# Mutating a nanobody against ribosomal protein uS10

The target was the eukaryotic small ribosomal subunit protein uS10.

Target sequence: MDKPQKTSTEEAPVHRIRITLTSKNVKSLEKVCGDLIKSAKDKKLKVKGPVRLPTKVLRITTRKTPCGEGSKTWDRFQMRIHKRLIDLHSSSEVVKQITSIPIEPGVEVEVTIADAS

Starting nanobody, numbered sequentially along its chain: QVQLVESGGGLVQAGGSLRLSCAASGRTSSIRTMGWFRQAPGKEREIVGAINWRRGSTYYADSVRGRVTISRDYAQNTVYLQMNSLKPEDTAVYYCAASHFYLPNLARMGEFVHYWGQGTQVTVSS

Here is the predicted structure of the unmutated complex.
């Protein structure tokens, strides 16, 4: 659980904010990452990334029939979940501004404040 | 681009129950987190609870834990706040909130709210 926030005098606090983007669609993911980084640089923020994180492979094996009569085939489903990480030094308000426009479908944006506790 | 409309507020006796609704309209496909906040007279707005829209995980503030439940209806883009065992201290304007972000720490949702509702008054008489 986060401790009391850092105090700064007179201005909105600047945090290290970590944005994690995930998607099954690499092209959409790269577009969103590029747009976010461009927007952050236009606002003169310190930006690190995008960092490629290991791709998660999901495998789901199910029976084609619920009744287990005899030797039956299995459905195998595999999808790849791509991840990118961007670190910003910014206030939460600026991060909201950068992402206020709807993100391309299929891309999930996770935001955490990377407090050193 | 997203509008949030609260309903269900009103006057209720202490010990009673009330269910608030918040219907989202507009470009709702981008919403990832929804929540409820309240502001009592003379106090700062505080979180009541929040829900990850797609994952369903929830957070409740300590002041209401065990007395409230947040649920969702995907088909109607609606989030509900069921409040039970109401106390006069629960009297406040209740606001619906939404964020485009998936927030692992739901307690901090207030820093990342993109859309607020107009608020609905809840008054608990003794």
């Amino acid at each position: 659980m986060d401790k009391p926030q850092k105090t700064s005098t007179e201005e909105a606090p600047v945090h290290r904010i970590r944005i994690t983007l995930t998607s099954k669609n690499v092209k959409s993911l790269e577009k969103v990452c590029g747009d976010l980084i461009k927007s952050a640089k236009d606002k003169k923020l310190k930006v690190k990334g995008p960092v490629r994180l290991p791709t998660k492979v999901l495998r789901i094996t199910t029976r084609k029939t619920p009744c287990g009569e005899g030797s039956k085939t299995w459905d195998r489903f595999q999808m790849r979940i791509h991840k990118r990480l961007i670190d910003l030094h910014s206030s939460s308000e600026v991060v909201k501004q950068i992402t206020s426009i709807p993100i391309e479908p299929g891309v999930e944006v996770e935001v955490t404040i990377a407090d050193a506790s | 681009q997203v509008q949030l409309v609260e309903s269900g507020g009103g006057l209720v006796q202490a010990g009673g129950s009330l269910r608030l609704s918040c219907a989202a309209s507009g470009r709702t496909s981008s919403i990832r987190t929804m929540g409820w906040f309240r502001q009592a007279p003379g106090k700062e707005r505080e979180i009541v609870g929040a829900i990850n829209w797609r994952r369903g995980s929830t957070y409740y503030a300590d002041s209401v834990r065990g007395r409230v439940t947040i649920s969702r209806d995907y088909a109607q883009n609606t989030v509900y706040l069921q409040m039970n065992s109401l106390k006069p201290e629960d009297t406040a304007v209740y606001y619906c909130a939404a964020s485009h972000f998936y927030l692992p720490n739901l307690a901090r949702m207030g820093e990342f709210v993109h859309y607020w509702g107009q608020g609905t008054q809840v008054t608990v008489s003794s």

All structures and binding effects here are model predictions, and experiments might show something different.

## Round 1: R32H, R55D, F101V, L103K

The nanobody carrying R32H, R55D, F101V and L103K came out far behind the starting sequence in the prediction. Originally, binder Phe101 in CDR3 had rested against target Val95, Thr99, Val109 and Val111, while binder Arg55 in CDR2 formed a salt bridge with target Glu108. The variant could not be placed reliably. Shrinking a hydrophobic anchor and reversing a paired charge were both plausible causes.

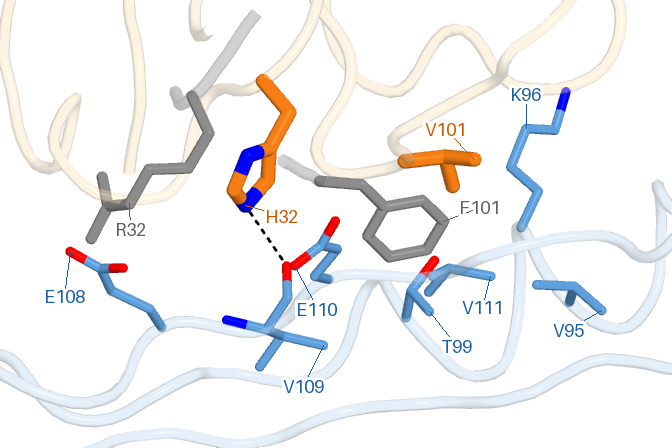
Binder mutations F101V and R32H, with old side chains gray, new ones orange, and target residues including Val95, Thr99 and Glu108 blue. Each close-up shows one of several predicted models, with close polar atoms joined by dashes; the text follows the consensus of the predictions, so the two can differ.

## Round 2: F101Y, E111L, F112S

Together, F101Y, E111L and F112S finished behind the parent sequence, still the starting nanobody, in the prediction. Binder Tyr101 gained a hydrogen bond to target Thr99, and binder Leu111 traded a backbone hydrogen bond to target Ser92 for packing. However, the small Ser112 gave up the binder's aromatic packing against target Ser92, Val111 and Ile113, which may have outweighed those additions.

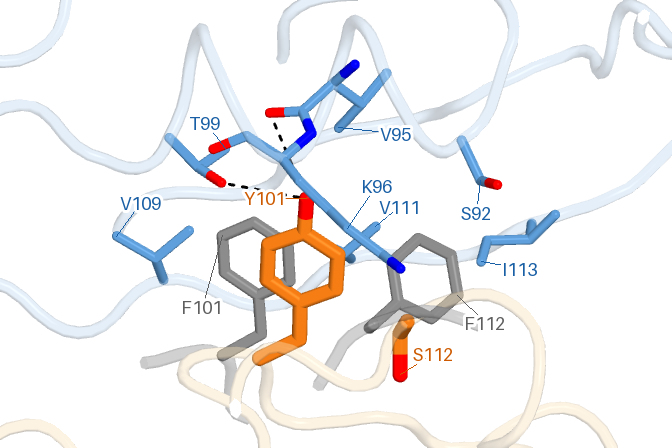
Binder mutations F101Y and F112S beside target Ser92, Thr99, Val111 and Ile113.

## Round 3: R32Y

The single mutation R32Y came out ahead in the prediction. In the binder's CDR1, Arg32 had only grazed target Val107 and Glu108, whereas Tyr32 packed against that glutamate. The ring probably offered a steadier surface than the flexible arginine, which had formed no salt bridge there. This variant became the parent sequence.

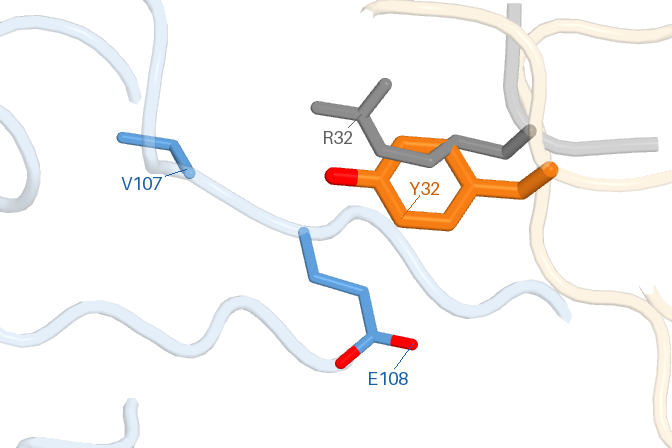
Binder mutation R32Y beside target Val107 and Glu108.

## Round 4: Y32E, R108W, E111T

The prediction put Y32E, R108W and E111T ahead of the parent sequence, and all three were carried forward. The pose shifted. Binder Trp108 covered target His15 as well as Ile113, which the arginine had already contacted, and binder Thr111 settled against target Ser92 and Lys96, which the glutamate had only brushed. Binder Phe112 also reached target Val95, and binder His114 hydrogen-bonded to the backbone of target Thr99, although binder Phe101 and Tyr102 lost some packing.

Binder Glu32 sat near the like-charged target Glu108, so better CDR3 packing may have offset some repulsion. No single mutation could be credited.

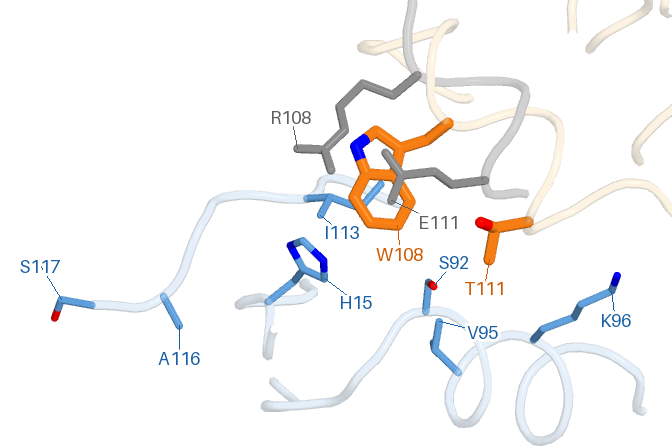
Binder mutations R108W and E111T with target His15, Ser92, Lys96 and Ile113.

## Round 5: S30I, E32R, Y102R

With S30I, E32R and Y102R, the design fell far behind the new parent sequence in the prediction. Binder Arg32 removed the like-charge pairing with target Glu108. Binder Arg102 kept the tyrosine's backbone hydrogen bonds to target strand residues Val109 and Val111 and added a salt bridge to target Glu110. Binder position 30 made no lasting contact either way. These apparently favorable changes did not explain the loss.

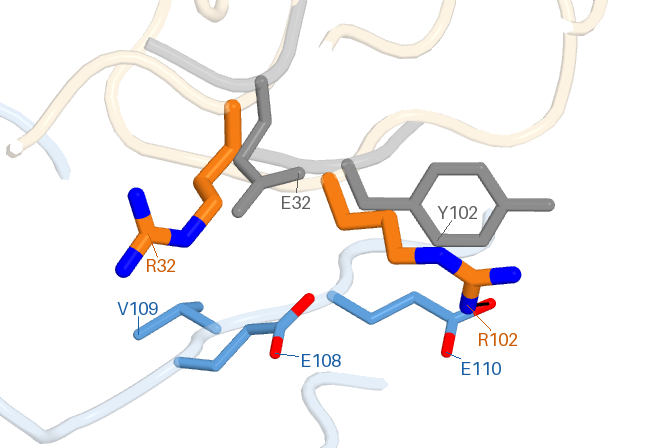
Binder mutations Y102R and E32R with target Glu108, Val109 and Glu110.

## Round 6: R54K, Y102R, W108N, H114Q

The combination of R54K, Y102R, W108N and H114Q came out behind in the prediction. Binder Arg102 again paired with target Glu110, but the binder gave up contacts elsewhere: Lys54 lost the arginine's salt bridge to target Glu108, Asn108 no longer covered target His15, and Gln114 lacked the hydrogen bond to target Thr99. Any of these could have contributed.

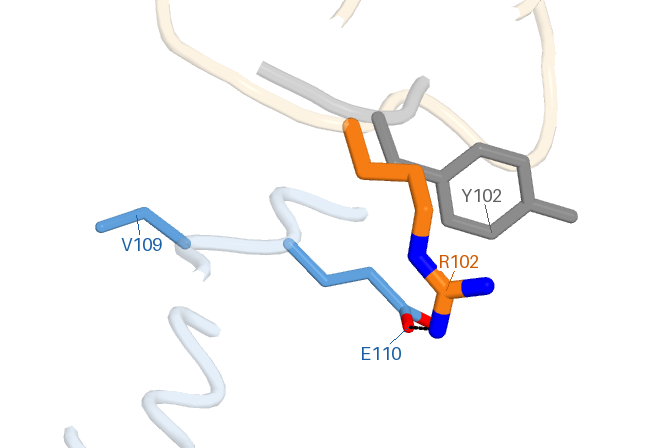
Binder mutation Y102R beside target Val109 and Glu110.

## Round 7: F101S, W108F, F112L

F101S, W108F and F112L left the design far behind in the prediction, with no dependable pose. In the parent sequence, binder Phe101 had lain against target Thr99, Ile103, Val109 and Val111, and binder Phe112 against target Val95, Thr99, Val111 and Ile113. Shrinking both, along with binder Trp108, probably left this largely nonpolar surface poorly filled.

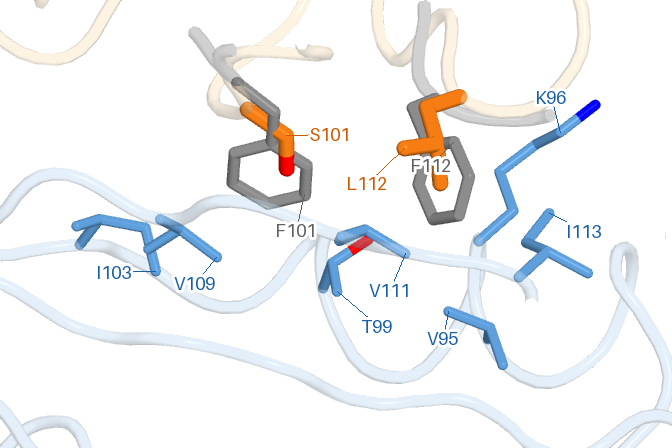
Binder mutations F112L and F101S with target Val95, Thr99, Ile103 and Val111.

## Round 8: Y102R

On its own, Y102R landed far behind the parent sequence in the prediction. Binder Arg102 retained the backbone hydrogen bonds and formed salt bridges with target Glu108 and Glu110, so the contacts did not account for the result. One possibility was crowding of positive charge, since binder Arg54 already paired with target Glu108.

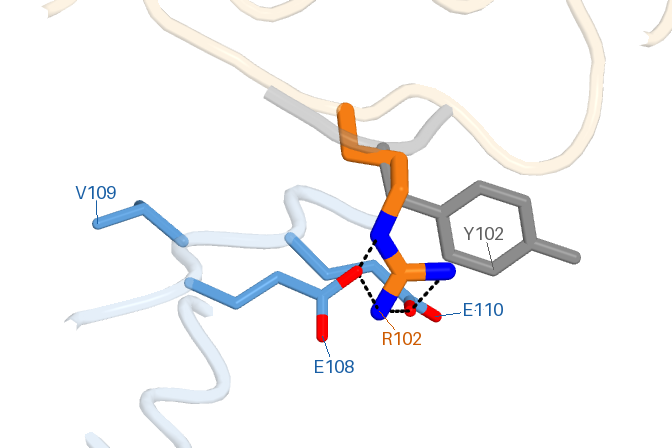
Binder mutation Y102R with target Glu108, Val109 and Glu110.

## Round 9: R54N, F101Y, F112S

The prediction placed R54N, F101Y and F112S far behind, and the variant's position on the target was uncertain. Neutral Asn54 could not reproduce the binder's salt bridge to target Glu108. The other mutations, also paired in round 2, brought hydroxyl groups to a hydrophobic patch and removed a ring, which likely disturbed its packing.

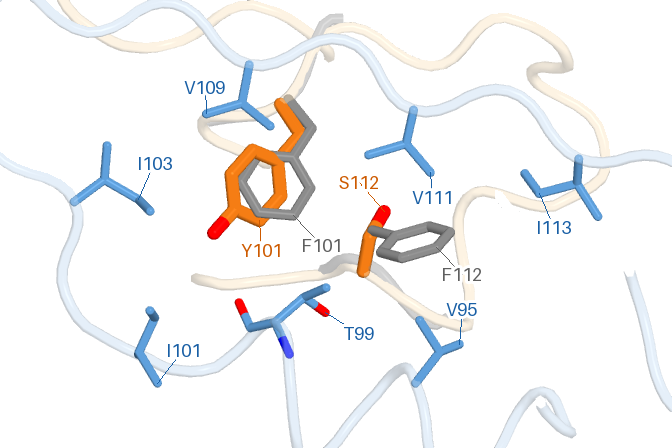
Binder mutations F101Y and F112S, laid onto the parent sequence's pose, with target Val95, Thr99, Ile103 and Val111.

## Round 10: L103A, T111S, F112W, H114R

A variant with L103A, T111S, F112W and H114R trailed far behind in the prediction and yielded no trustworthy pose. Binder Leu103 had packed against target Val111, and binder Thr111 against target Ser92 and Lys96; both were shortened. Tryptophan may also have been too bulky at binder position 112, and arginine may have disrupted the hydrogen bond from binder His114.

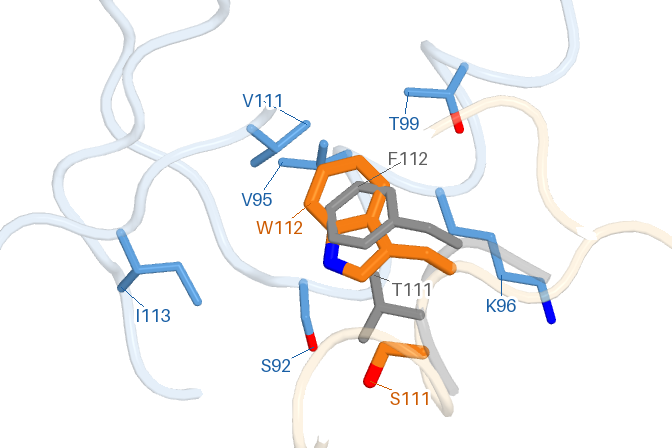
Binder mutations F112W and T111S with target Ser92, Val95, Lys96 and Ile113.

## Round 11: Y102E

Y102E alone came out far behind in the prediction. Binder Tyr102 had lain against target Glu110 while its backbone paired with the target strand. The glutamate variant could not be positioned with confidence, plausibly because its negative charge was repelled by target Glu110 and nearby Glu108.

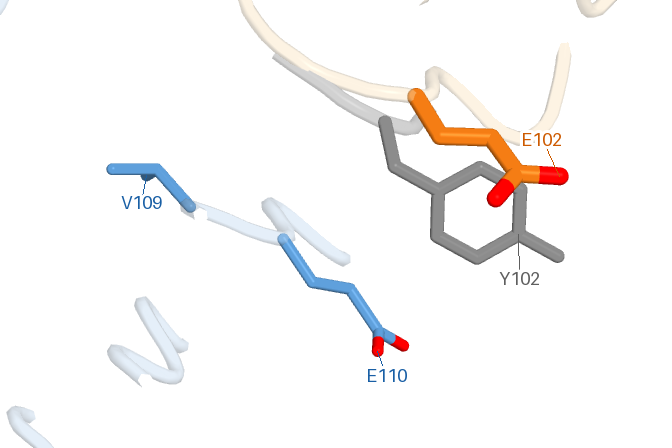
Binder mutation Y102E, laid onto the parent sequence's pose, beside target Val109 and Glu110.

## Round 12: Y102D, W108Y, G110T

Combining Y102D, W108Y and G110T also put the design far behind in the prediction, without a reliable pose. Binder Asp102 presumably met the same repulsion as glutamate. Binder Tyr108 offered a smaller ring to target His15 and Ile113, and replacing binder Gly110, which had skimmed target Lys96, may have restricted the loop.

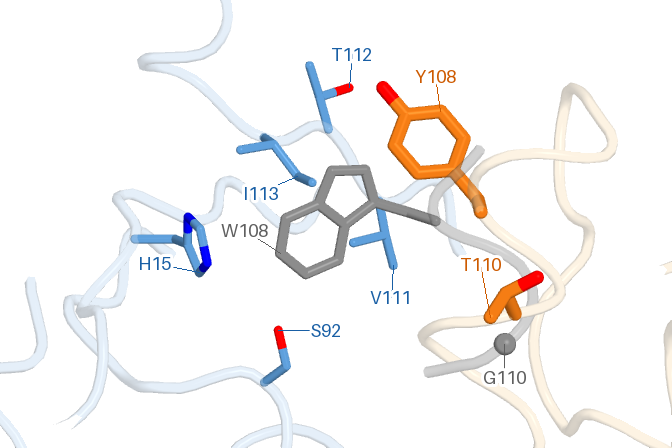
Binder mutations W108Y and G110T with target His15, Ser92 and Ile113.

## Round 13: S30I, R54H, H100G, Y102R

S30I, R54H, H100G and Y102R moved the design ahead in the prediction, making it the new parent sequence. Binder Ile30 packed against target Ile103, where serine had made no stable contact, and binder His114 joined it. Binder Arg102 formed salt bridges with target Glu108 and Glu110, while binder His54 let go of the target. Binder Gly100 made only glancing contacts, and binder Phe112 lost target Ile113.

Y102R had fallen behind in rounds 5, 6 and 8, each time with arginine or lysine at binder position 54. Removing that charge may have freed target Glu108, or glycine may have let CDR3 adjust. Neither explanation was tested separately.

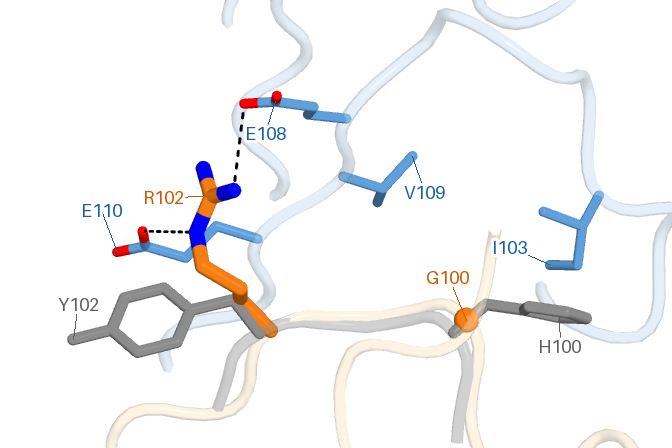
Binder mutations Y102R and H100G with target Ile103, Glu108, Val109 and Glu110.

## Round 14: I30L, R102T, L103V, T111V

Against this parent sequence, I30L, R102T, L103V and T111V ended far behind in the prediction. Binder Thr102 preserved the backbone pairing but lost both salt bridges. The binder's subtler changes also cost packing: Leu30 only brushed target Ile103, Val103 lost target Val111, and the valine at position 111 lost target Ser92. Both charge and side-chain shape probably mattered.

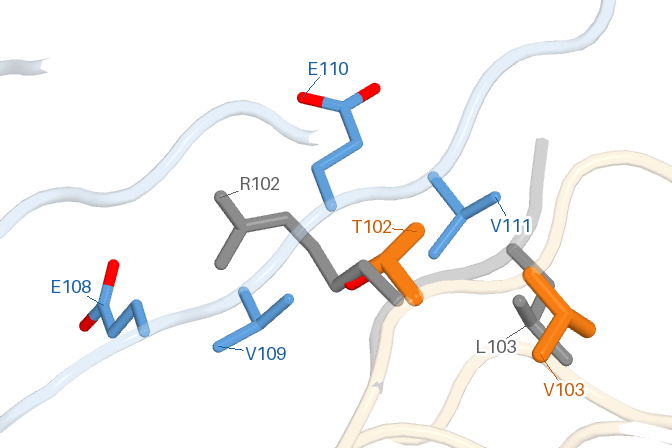
Binder mutations R102T and L103V with target Glu108, Glu110 and Val111.

## Round 15: I30D, T111L, Y115R

The set I30D, T111L and Y115R dropped far behind in the prediction, and no convincing pose emerged. Binder Ile30 had packed against target Ile103, with binder Tyr115 lightly touching it, so charges at both positions likely suited that nonpolar spot poorly. Binder Leu111 may also have crowded target Ser92 and Lys96.

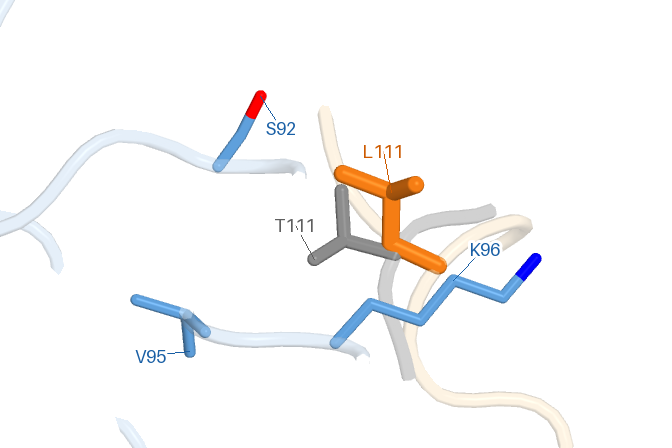
Binder mutation T111L with target Ser92, Val95 and Lys96.

## Round 16: R102Y, W108I, T111S

In the prediction, R102Y, W108I and T111S came out far behind. Binder Tyr102 packed against target Glu108 and Glu110 but could not form salt bridges. Binder Ile108 kept target Ile113 while losing target His15 and Ser92, and binder Ser111 exchanged its packing for a backbone hydrogen bond to target Ser92. Binder Ile30 and His114 also stopped packing against target Ile103, suggesting that the effects spread across the interface.

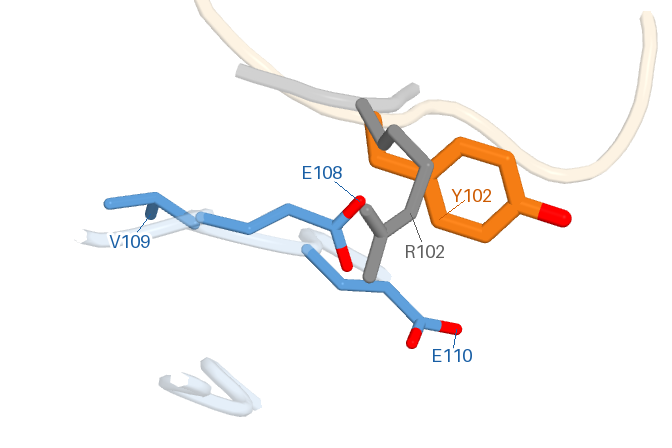
Binder mutation R102Y with target Glu108, Val109 and Glu110.

## Round 17: R102Y, P104S, W108I, F112L

R102Y, P104S, W108I and F112L finished far behind the parent sequence in the prediction, leaving the pose unresolved. The binder lost the charge of Arg102, the rigid Pro104 that had rested on target Glu110, and the rings of Trp108 and Phe112. A looser loop with less packing surface was a plausible cause.

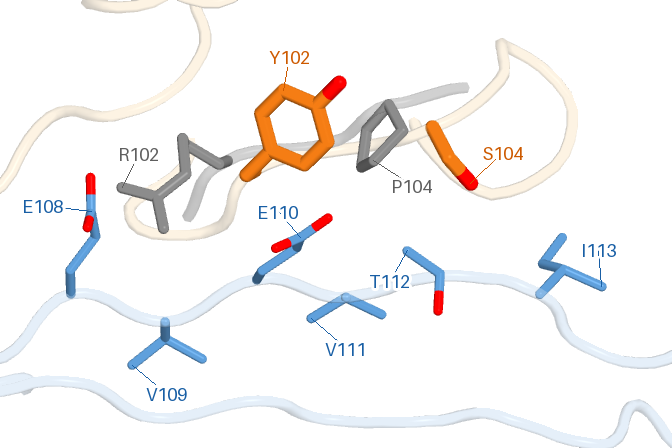
Binder mutations R102Y and P104S with target Glu108, Glu110 and Thr112.

## What the predictions favored

The best design came from round 13 and stood far ahead of the starting nanobody in the prediction, with a confidently modelled interface. It carried S30I, R32E, R54H, H100G, Y102R, R108W and E111T.

Final sequence: QVQLVESGGGLVQAGGSLRLSCAASGRTSIIETMGWFRQAPGKEREIVGAINWHRGSTYYADSVRGRVTISRDYAQNTVYLQMNSLKPEDTAVYYCAASGFRLPNLAWMGTFVHYWGQGTQVTVSS

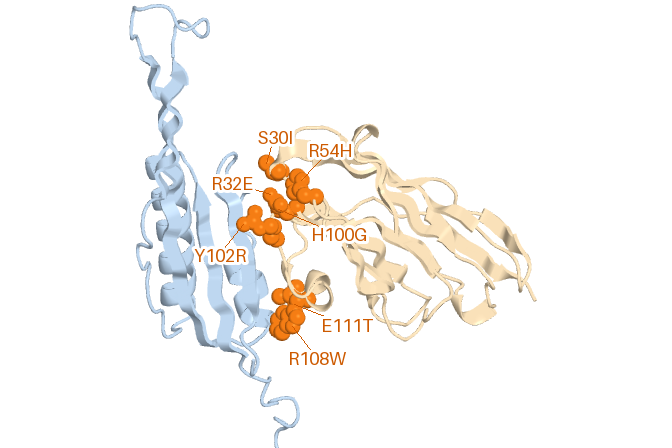
The whole final complex, with the target pale blue, the binder pale orange, and side chains that differ from the start as orange spheres.

The predictions favored a CDR3 that paired its backbone with target Val109 and Val111 and covered the neighboring nonpolar surface with aromatic rings. Binder Phe101 and Phe112 spanned the target's helix and strand, and binder Trp108 covered target His15 and Ile113. Every variant replacing one of them fell behind, although always with other mutations present.

Around this core, the preferred binder had a compact Thr111 against target Ser92 and Lys96, nonpolar Ile30 and Leu103 against target Ile103 and Val111 respectively, and His114 hydrogen-bonded to target Thr99. Binder position 102, facing target Glu108 and Glu110, depended on context: arginine came out ahead of tyrosine only alongside S30I, R54H and H100G.

The predictions argued against acidic residues at binder position 102, against shrinking the aromatic anchors, and against adding a salt bridge without considering the residues around it.